# Mutating a nanobody against MraZ

The target was the bacterial transcriptional regulator MraZ: MKFSGEYNVSIDLKGRVSIPASFRDELGQIYKSEGLVVTRYKKGLVAYPPSRWKEICANVLAMSPGPNREANLRNRIAPAKECSFNAQGRIQLPQSLREHAGLDKDVVVIGMFEKIEIWSQKAHALIAAESELMLDEDAQGQADLGF

The starting nanobody, numbered sequentially like the target: QVQLQESGGGLVQPGGSLRLSCAASGFTFSDASMYWVRQAPEKGLEWVSTISYILESPYYKDSVKGRFTVSRDNAKNTLYLQMNSLKPEDAAQYYCAKVGLEDVGGSLLSRLEKYRGQGTQVTVSS

Structure prediction before any mutation:
Amino acid sequence: MKFSGEYNVSIDLKGRVSIPASFRDELGQIYKSEGLVVTRYKKGLVAYPPSRWKEICANVLAMSPGPNREANLRNRIAPAKECSFNAQGRIQLPQSLREHAGLDKDVVVIGMFEKIEIWSQKAHALIAAESELMLDEDAQGQADLGF
Amino acid sequence: QVQLQESGGGLVQPGGSLRLSCAASGFTFSDASMYWVRQAPEKGLEWVSTISYILESPYYKDSVKGRFTVSRDNAKNTLYLQMNSLKPEDAAQYYCAKVGLEDVGGSLLSRLEKYRGQGTQVTVSS
Repeated sequence: MKFSGEYNVSIDLKGRVSIPASFRDELGQIYKSEGLVVTRYKKGLVAYPPSRWKEICANVLAMSPGPNREANLRNRIAPAKECSFNAQGRIQLPQSLREHAGLDKDVVVIGMFEKIEIWSQKAHALIAAESELMLDEDAQGQADLGF
Repeated sequence: QVQLQESGGGLVQPGGSLRLSCAASGFTFSDASMYWVRQAPEKGLEWVSTISYILESPYYKDSVKGRFTVSRDNAKNTLYLQMNSLKPEDAAQYYCAKVGLEDVGGSLLSRLEKYRGQGTQVTVSS
């Protein structure tokens, strides 16, 4: 089972965010993990199981030296933080990641199958609206998928 | 007060090019997603292009991909649409727009009607 679901949660003043129980169960059962690795992703955050993160780091380090490899190291690898669940199933995000994603009070945690994304509610609402425009332009593609 | 002023429209022949500009004020331009929409006489408002702040990417209506390029200059608070290989079906009044601050319902296109400029006319004559 992969990560699936969209959850409205809160971030507190110390940067703690609840990770949905279904995601924590998947992490414990499939990935044998009590935490996530969280990093920058566009104007939000992305999170991976630690074992998947190791594979991602290996892939980046295997890139040919150059601007693309440096961009990934600087913007994905270096700002990443391994965050363990506390007793209440919350992770604590470092201030730098909270500032990057503009997280304040209302947060959306969403499963995108292979990864978890974390957005402010406002940013997520705009992403969803922008994405709907693309779907509206491709009625045949939606029908082909069964929608 | 959000203010958007489009310019750069005109008459071109099929295959021609135009560059539209949109001067913006009254909000933090660099933190906003910006949109181009258009309206032909017998049609409703049609989405053309987005330059998304959140996803850090441009998006295009399928019929204009490869021909139109959206860009922004945050130092000048200006949005641009470079239109190449223009076709008669591209003739329309073009507007730049942004979403309002409300998070409530309706399609994005209907919300964009609230914060658009006066428009600039693009005419493609054969």

Every structure and every effect on binding below was computed rather than measured.

## Candidate 1: S52G and V99T

The S52G, V99T variant was predicted to bind far less strongly than the starting design, which remained the incumbent. Binder S52 in CDR2 had hydrogen-bonded to target E130, and V99 in CDR3 had rested against target L126. The variant could not be placed reliably. Losing the serine hydroxyl was a plausible cause, though neither mutation was tested alone.

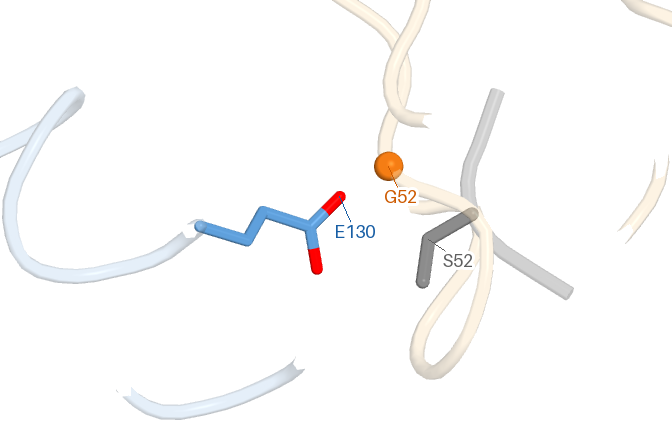
S52G beside target E130, with the old side chain gray, the new residue orange and the target blue. Each close-up shows one of several predicted models, with close polar atoms joined by dashes; a bond that most other predictions lack is treated as absent in the text.

## Candidate 2: L55Q, L108F and R111I

With L55Q, L108F and R111I, the modelled interface bound worse. In CDR2, polar Q55 only grazed target K42 and I127, where leucine had packed. In CDR3, F108 retained target L133 but lost A129 and E130, while I111 made no lasting contact. Binder I54 also lost its backbone hydrogen bond to target K43, suggesting a loosened CDR2 that new packing elsewhere did not offset.

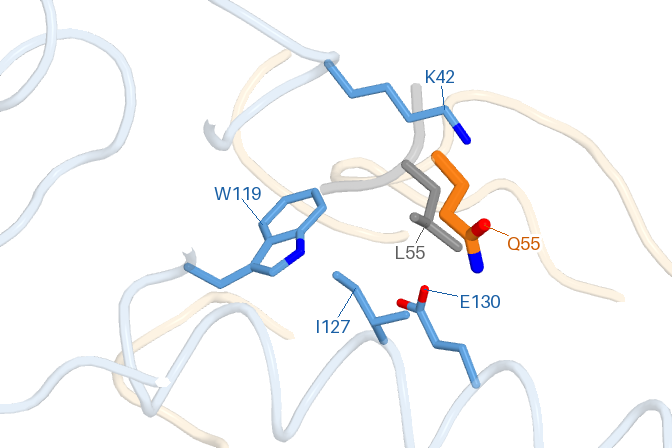
L55Q among target K42, W119, I127 and E130.

## Candidate 3: S52T and E56S

S52T and E56S yielded a far looser predicted binder, with no dependable pose. Serine removed the charge behind the salt bridge from CDR2 residue E56 to target K43. Threonine kept a hydroxyl at 52, but its extra methyl may have crowded target E130.

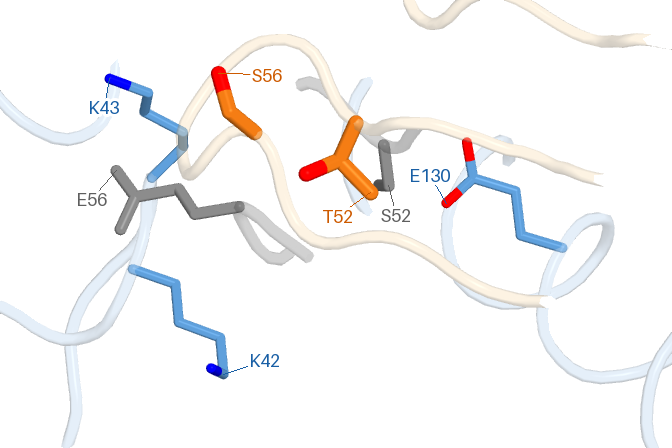
E56S and S52T laid onto the incumbent's pose, with target K42, K43 and E130.

## Candidate 4: S57D and L108P

The S57D, L108P variant was expected to bind less strongly than the incumbent. Binder D57 in CDR2 gained a salt bridge to target K42, and R111 gained one to target E132. Proline shifted the packing of position 108 from target A129 and E130 to E132 and D136, keeping L133. Meanwhile, binder Y35 lost its hydrogen bond to target E130, so the new charge pairs apparently did not repay the losses there.

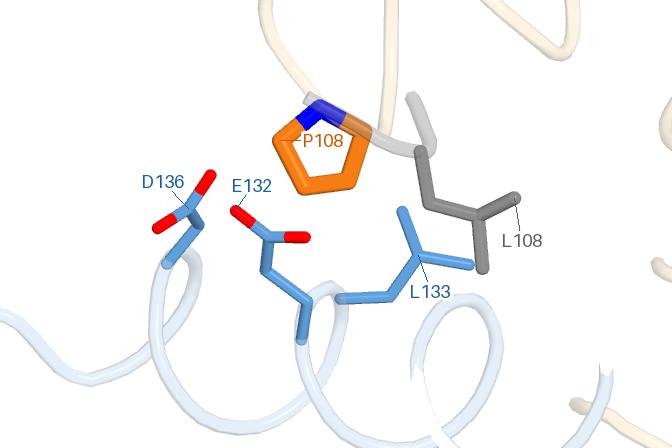
L108P near target E132, L133 and D136, with the old binder laid onto the new pose.

## Candidate 5: L55E and L108W

For L55E with L108W, computed binding was far worse, and no trustworthy complex emerged. Glutamate put a charge where leucine had met hydrophobic target I127, and tryptophan may have been too bulky for the target helix at A129, E130 and L133.

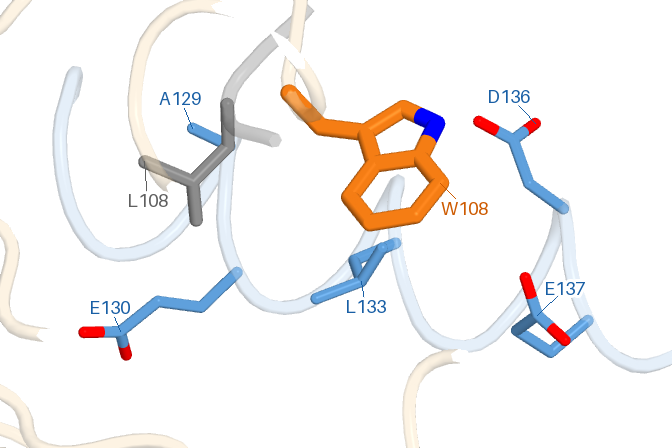
L108W with target A129, E130, L133, D136 and E137.

## Candidate 6: Y35R, I54V and L101W

Y35R, I54V and L101W produced a looser binder in the prediction. In CDR1, R35 lay against target L133, giving up tyrosine's hydrogen bond and packing with target E130. Binder V54 kept the backbone bond to target K43, and W101 in CDR3 gained packing against target K122 and L126. The loss at position 35 seemed the likeliest cost.

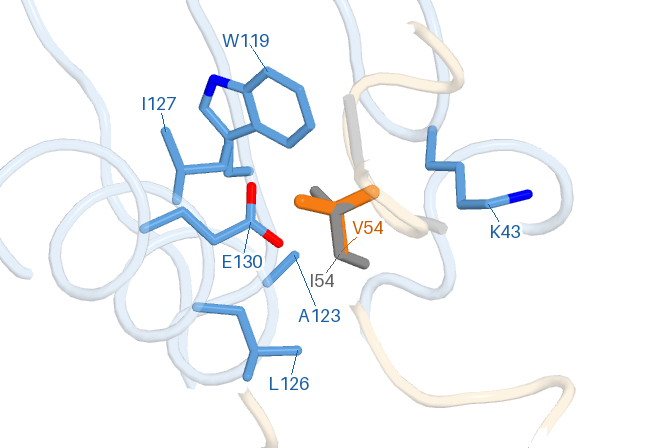
I54V among target K43, W119, A123, L126, I127 and E130.

## Candidate 7: R111L

The R111L variant was predicted to bind more strongly and became the incumbent. This CDR3 arginine had only brushed target A129, and leucine made no persistent target contact. The gain belonged to this single mutation, but the contacts did not explain it.

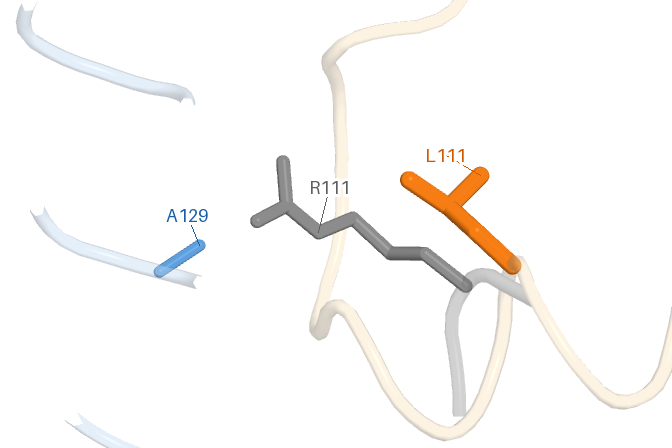
R111L with target A129.

## Candidate 8: E56R and L108F

With E56R and L108F, the modelled interface bound worse than that of the new incumbent. Binder R56 placed a positive charge near target K43, replacing a salt bridge with likely repulsion. Binder F108 touched the same target residues as leucine, making the charge reversal the stronger suspect.

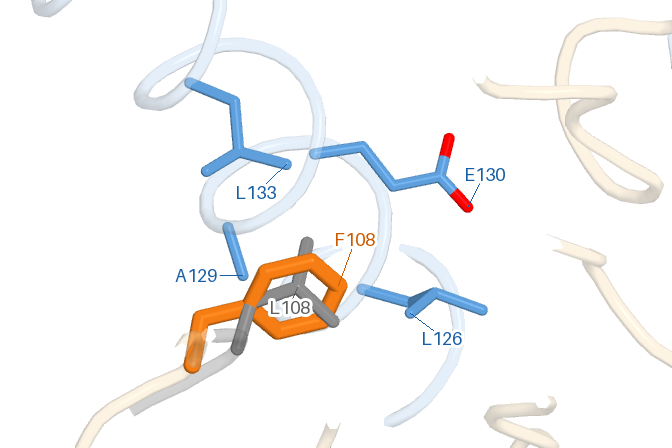
L108F with target L126, A129, E130 and L133.

## Candidate 9: S33T, I54V and V99I

S33T, I54V and V99I gave a far looser predicted binder, whose placement was uncertain. Binder S33 in CDR1 had hydrogen-bonded to target E130, I54 had packed around target W119 and I127, and V99 had only skimmed target L126. Each mutation was conservative, but branching at 33 may have disturbed a closely fitted hydrogen bond.

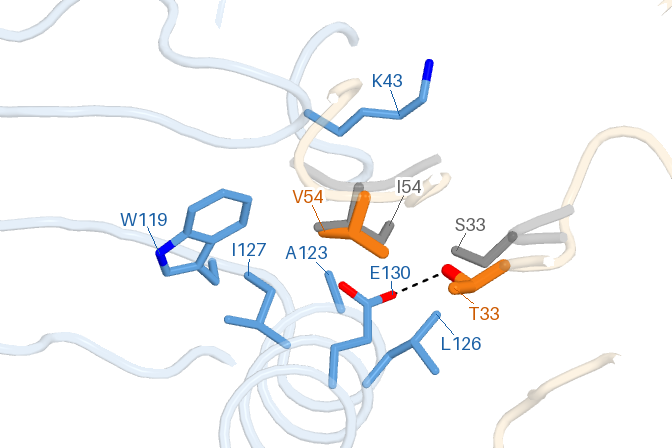
I54V and S33T with target K43, W119, A123, L126, I127 and E130.

## Candidate 10: T50H and Y53F

The T50H, Y53F variant was computed to bind more strongly, and both CDR2 mutations joined R111L in the incumbent. Where threonine had scarcely reached target E130, the larger H50 packed against target M134. Without its hydroxyl, the ring at 53 moved from target K43 to L126, which binder L101 now also engaged. This nonpolar contact may have outweighed the loss of binder L55's contacts with target K42 and of binder Y35's packing against target E130.

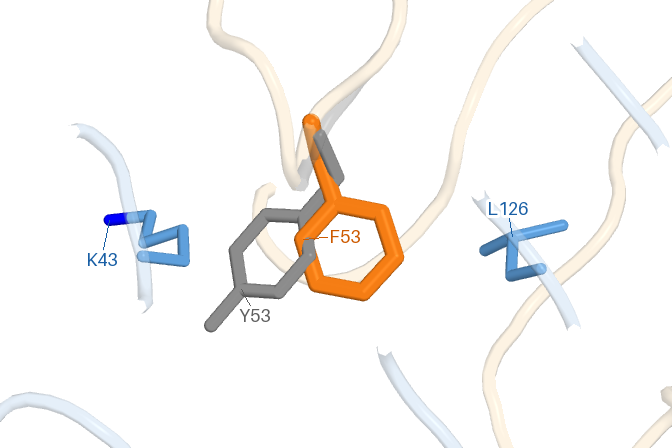
Y53F with target K43 and L126.

## Candidate 11: E56I

For E56I, the predicted interface bound worse. Isoleucine still lay against target K42 but lost both the packing and the salt bridge with target K43, although binder I54 gained contact with target L126. This lone mutation suggested that position 56 needed negative charge beside the two target lysines, and that bulk was no substitute.

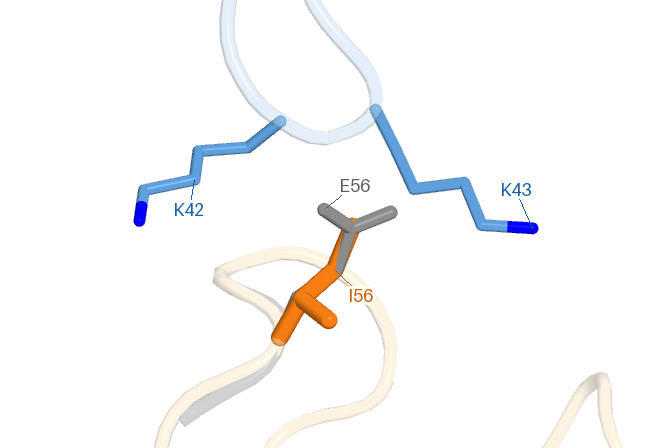
E56I beside target K42 and K43.

## Candidate 12: H50E, S52H and L101I

H50E, S52H and L101I yielded a far looser computed binder without a credible pose. Binder H50 had contacted target M134, and binder L101 had met target K122, A123 and L126. A glutamate at 50 could have repelled target E130, while histidine may not have fitted where S52 had bonded to that carboxylate.

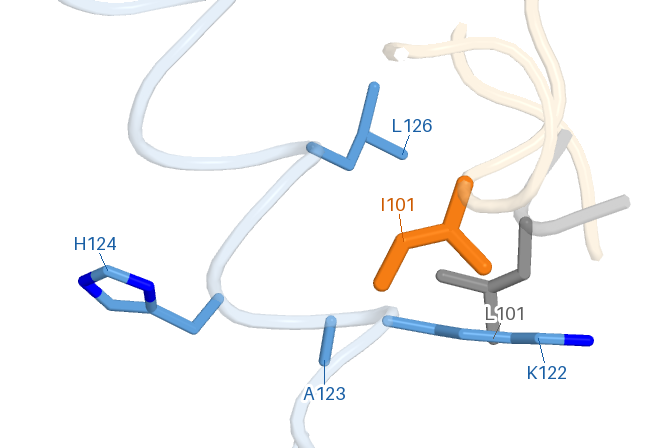
L101I laid onto the incumbent's pose, with target K122, A123, H124 and L126.

## Candidate 13: F53Y, I54V and D103E

The F53Y, I54V, D103E variant was predicted to bind more strongly and became the incumbent. The restored Y53 returned to target K43. The smaller V54 traded packing against target K43 for L126 while keeping its backbone bond, and E103 in CDR3, like the aspartate before it, made no stable contact. Binder Y35, H50 and L108 all gained packing against target E130, suggesting a closer fit. No single mutation could be credited, and I54V had already appeared in two losing candidates.

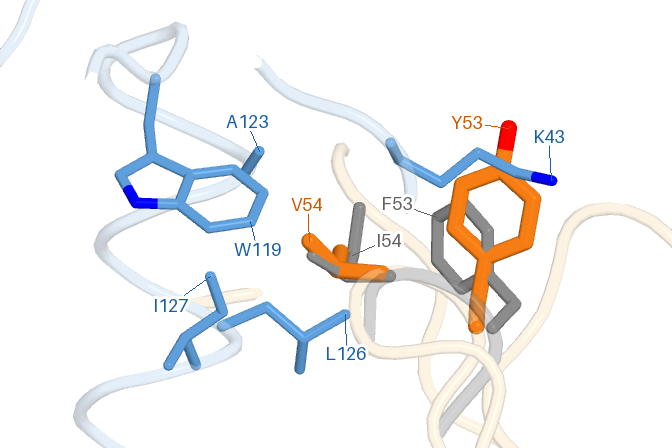
I54V and F53Y with target K43, W119, A123, L126 and I127.

## Candidate 14: S33Y and L112F

With S33Y and L112F, modelled binding was far worse, and the binder's position was unresolved. L112 in CDR3 had been only marginally in touch with target L133. The likelier problem was a large ring replacing the small serine that had hydrogen-bonded to target E130.

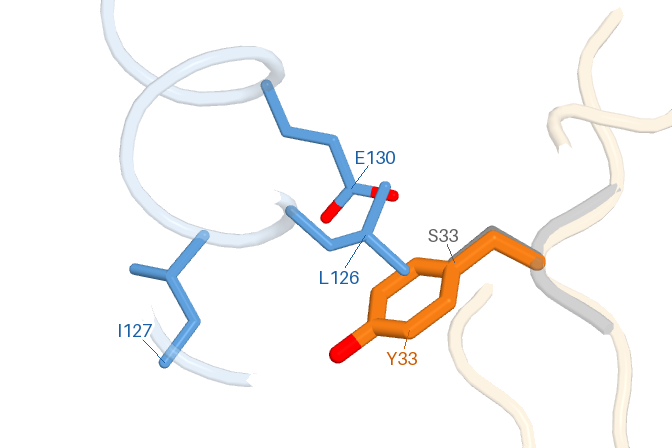
S33Y laid onto the incumbent's pose, with target L126, I127 and E130.

## Candidate 15: Y35N and H50N

Y35N and H50N made a far looser predicted binder. Binder N35 lost tyrosine's hydrogen bond and packing with target E130, while N50 left target M134 and only grazed E130. Binder W47, L55 and L109 also lost contacts. Asparagine can donate hydrogen bonds, but here it appeared too short to replace the rings.

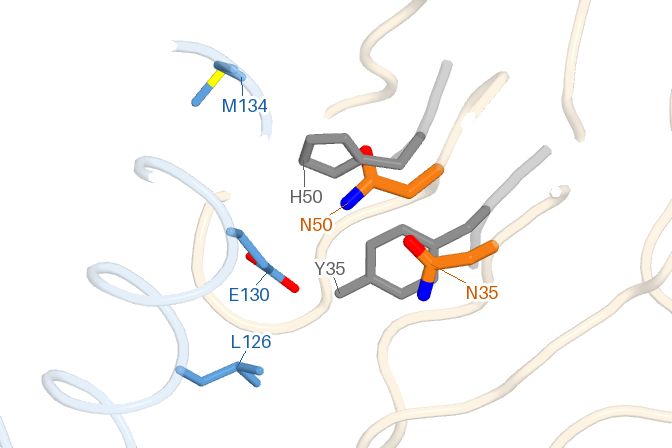
H50N and Y35N with target L126, E130 and M134.

## Candidate 16: S52L and V99W

The S52L, V99W variant was expected to bind far less strongly than the incumbent, and it had no reliable pose. Leucine's side chain could not reproduce serine's hydrogen bond to target E130, and tryptophan may have overfilled the space where valine had lightly touched target L126.

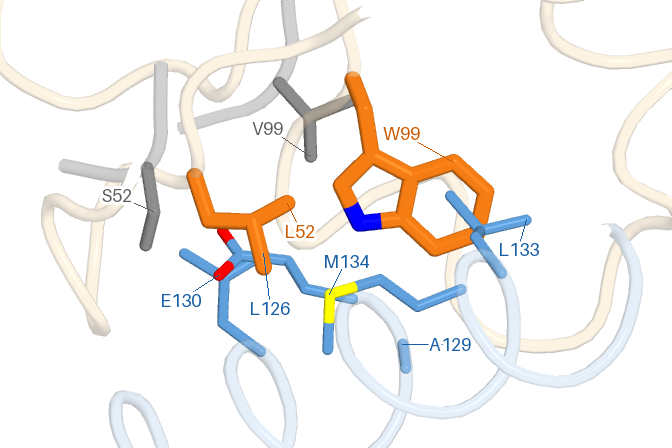
V99W and S52L with target L126, A129, E130, L133 and M134.

## Candidate 17: S52K, Y59W and V104L

For S52K, Y59W and V104L, the computed interface bound far worse, leaving the new contacts unknown. Binder Y59 in CDR2 had rested on target M134, and V104 in CDR3 on target A125 and L126. Lysine offered a charge complementary to target E130, but all three side chains grew, so crowding was plausible.

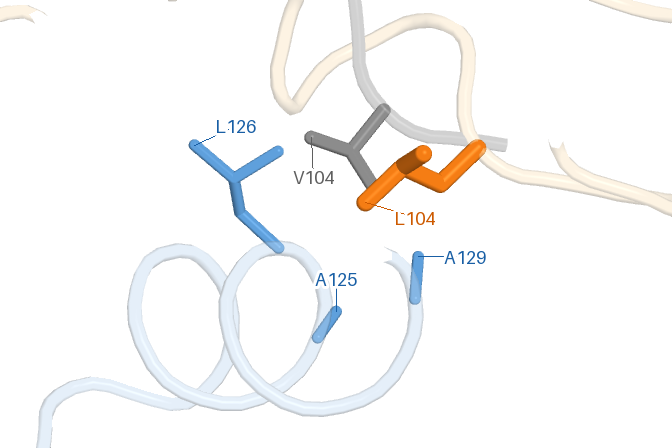
V104L with target A125, L126 and A129.

## What MraZ wanted from a binder

Candidate 13 was the best overall and was predicted to bind far better than the start. It carried T50H, I54V, D103E and R111L.

Final sequence: QVQLQESGGGLVQPGGSLRLSCAASGFTFSDASMYWVRQAPEKGLEWVSHISYVLESPYYKDSVKGRFTVSRDNAKNTLYLQMNSLKPEDAAQYYCAKVGLEEVGGSLLSLLEKYRGQGTQVTVSS

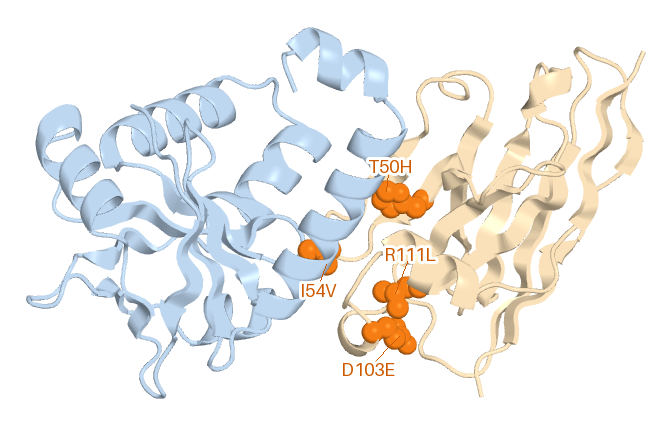
The final complex, with the target pale blue, the binder pale orange and side chains that differ from the start as orange spheres.

The predictions favored surrounding target E130 with hydroxyl groups, from small serines at binder positions 33 and 52 and a longer tyrosine at 35. Every candidate that altered either serine fared far worse, although each carried other mutations too. At target loop residue K43, the favored design offered a backbone hydrogen bond from binder position 54 and an acidic side chain at 56.

Along the target's helical surface, the predictions favored moderately sized aliphatic residues: binder V54 and L55 against target I127 and the neighboring strand's W119, binder L101 and V104 against target L126, and binder L108 and L109 against target L133. The rings of binder W47, H50 and Y59 covered target M134, while salt bridges joined binder K61 to target E137 and binder E102 to target K122. Leucine was preferred to arginine at 111, for no evident structural reason.

The predictions argued against enlarging either serine, replacing Y35, or removing the negative charge at 56. More tentatively, since these mutations came only in combinations, they also disfavored polar residues at 55 and aromatics or proline at 108.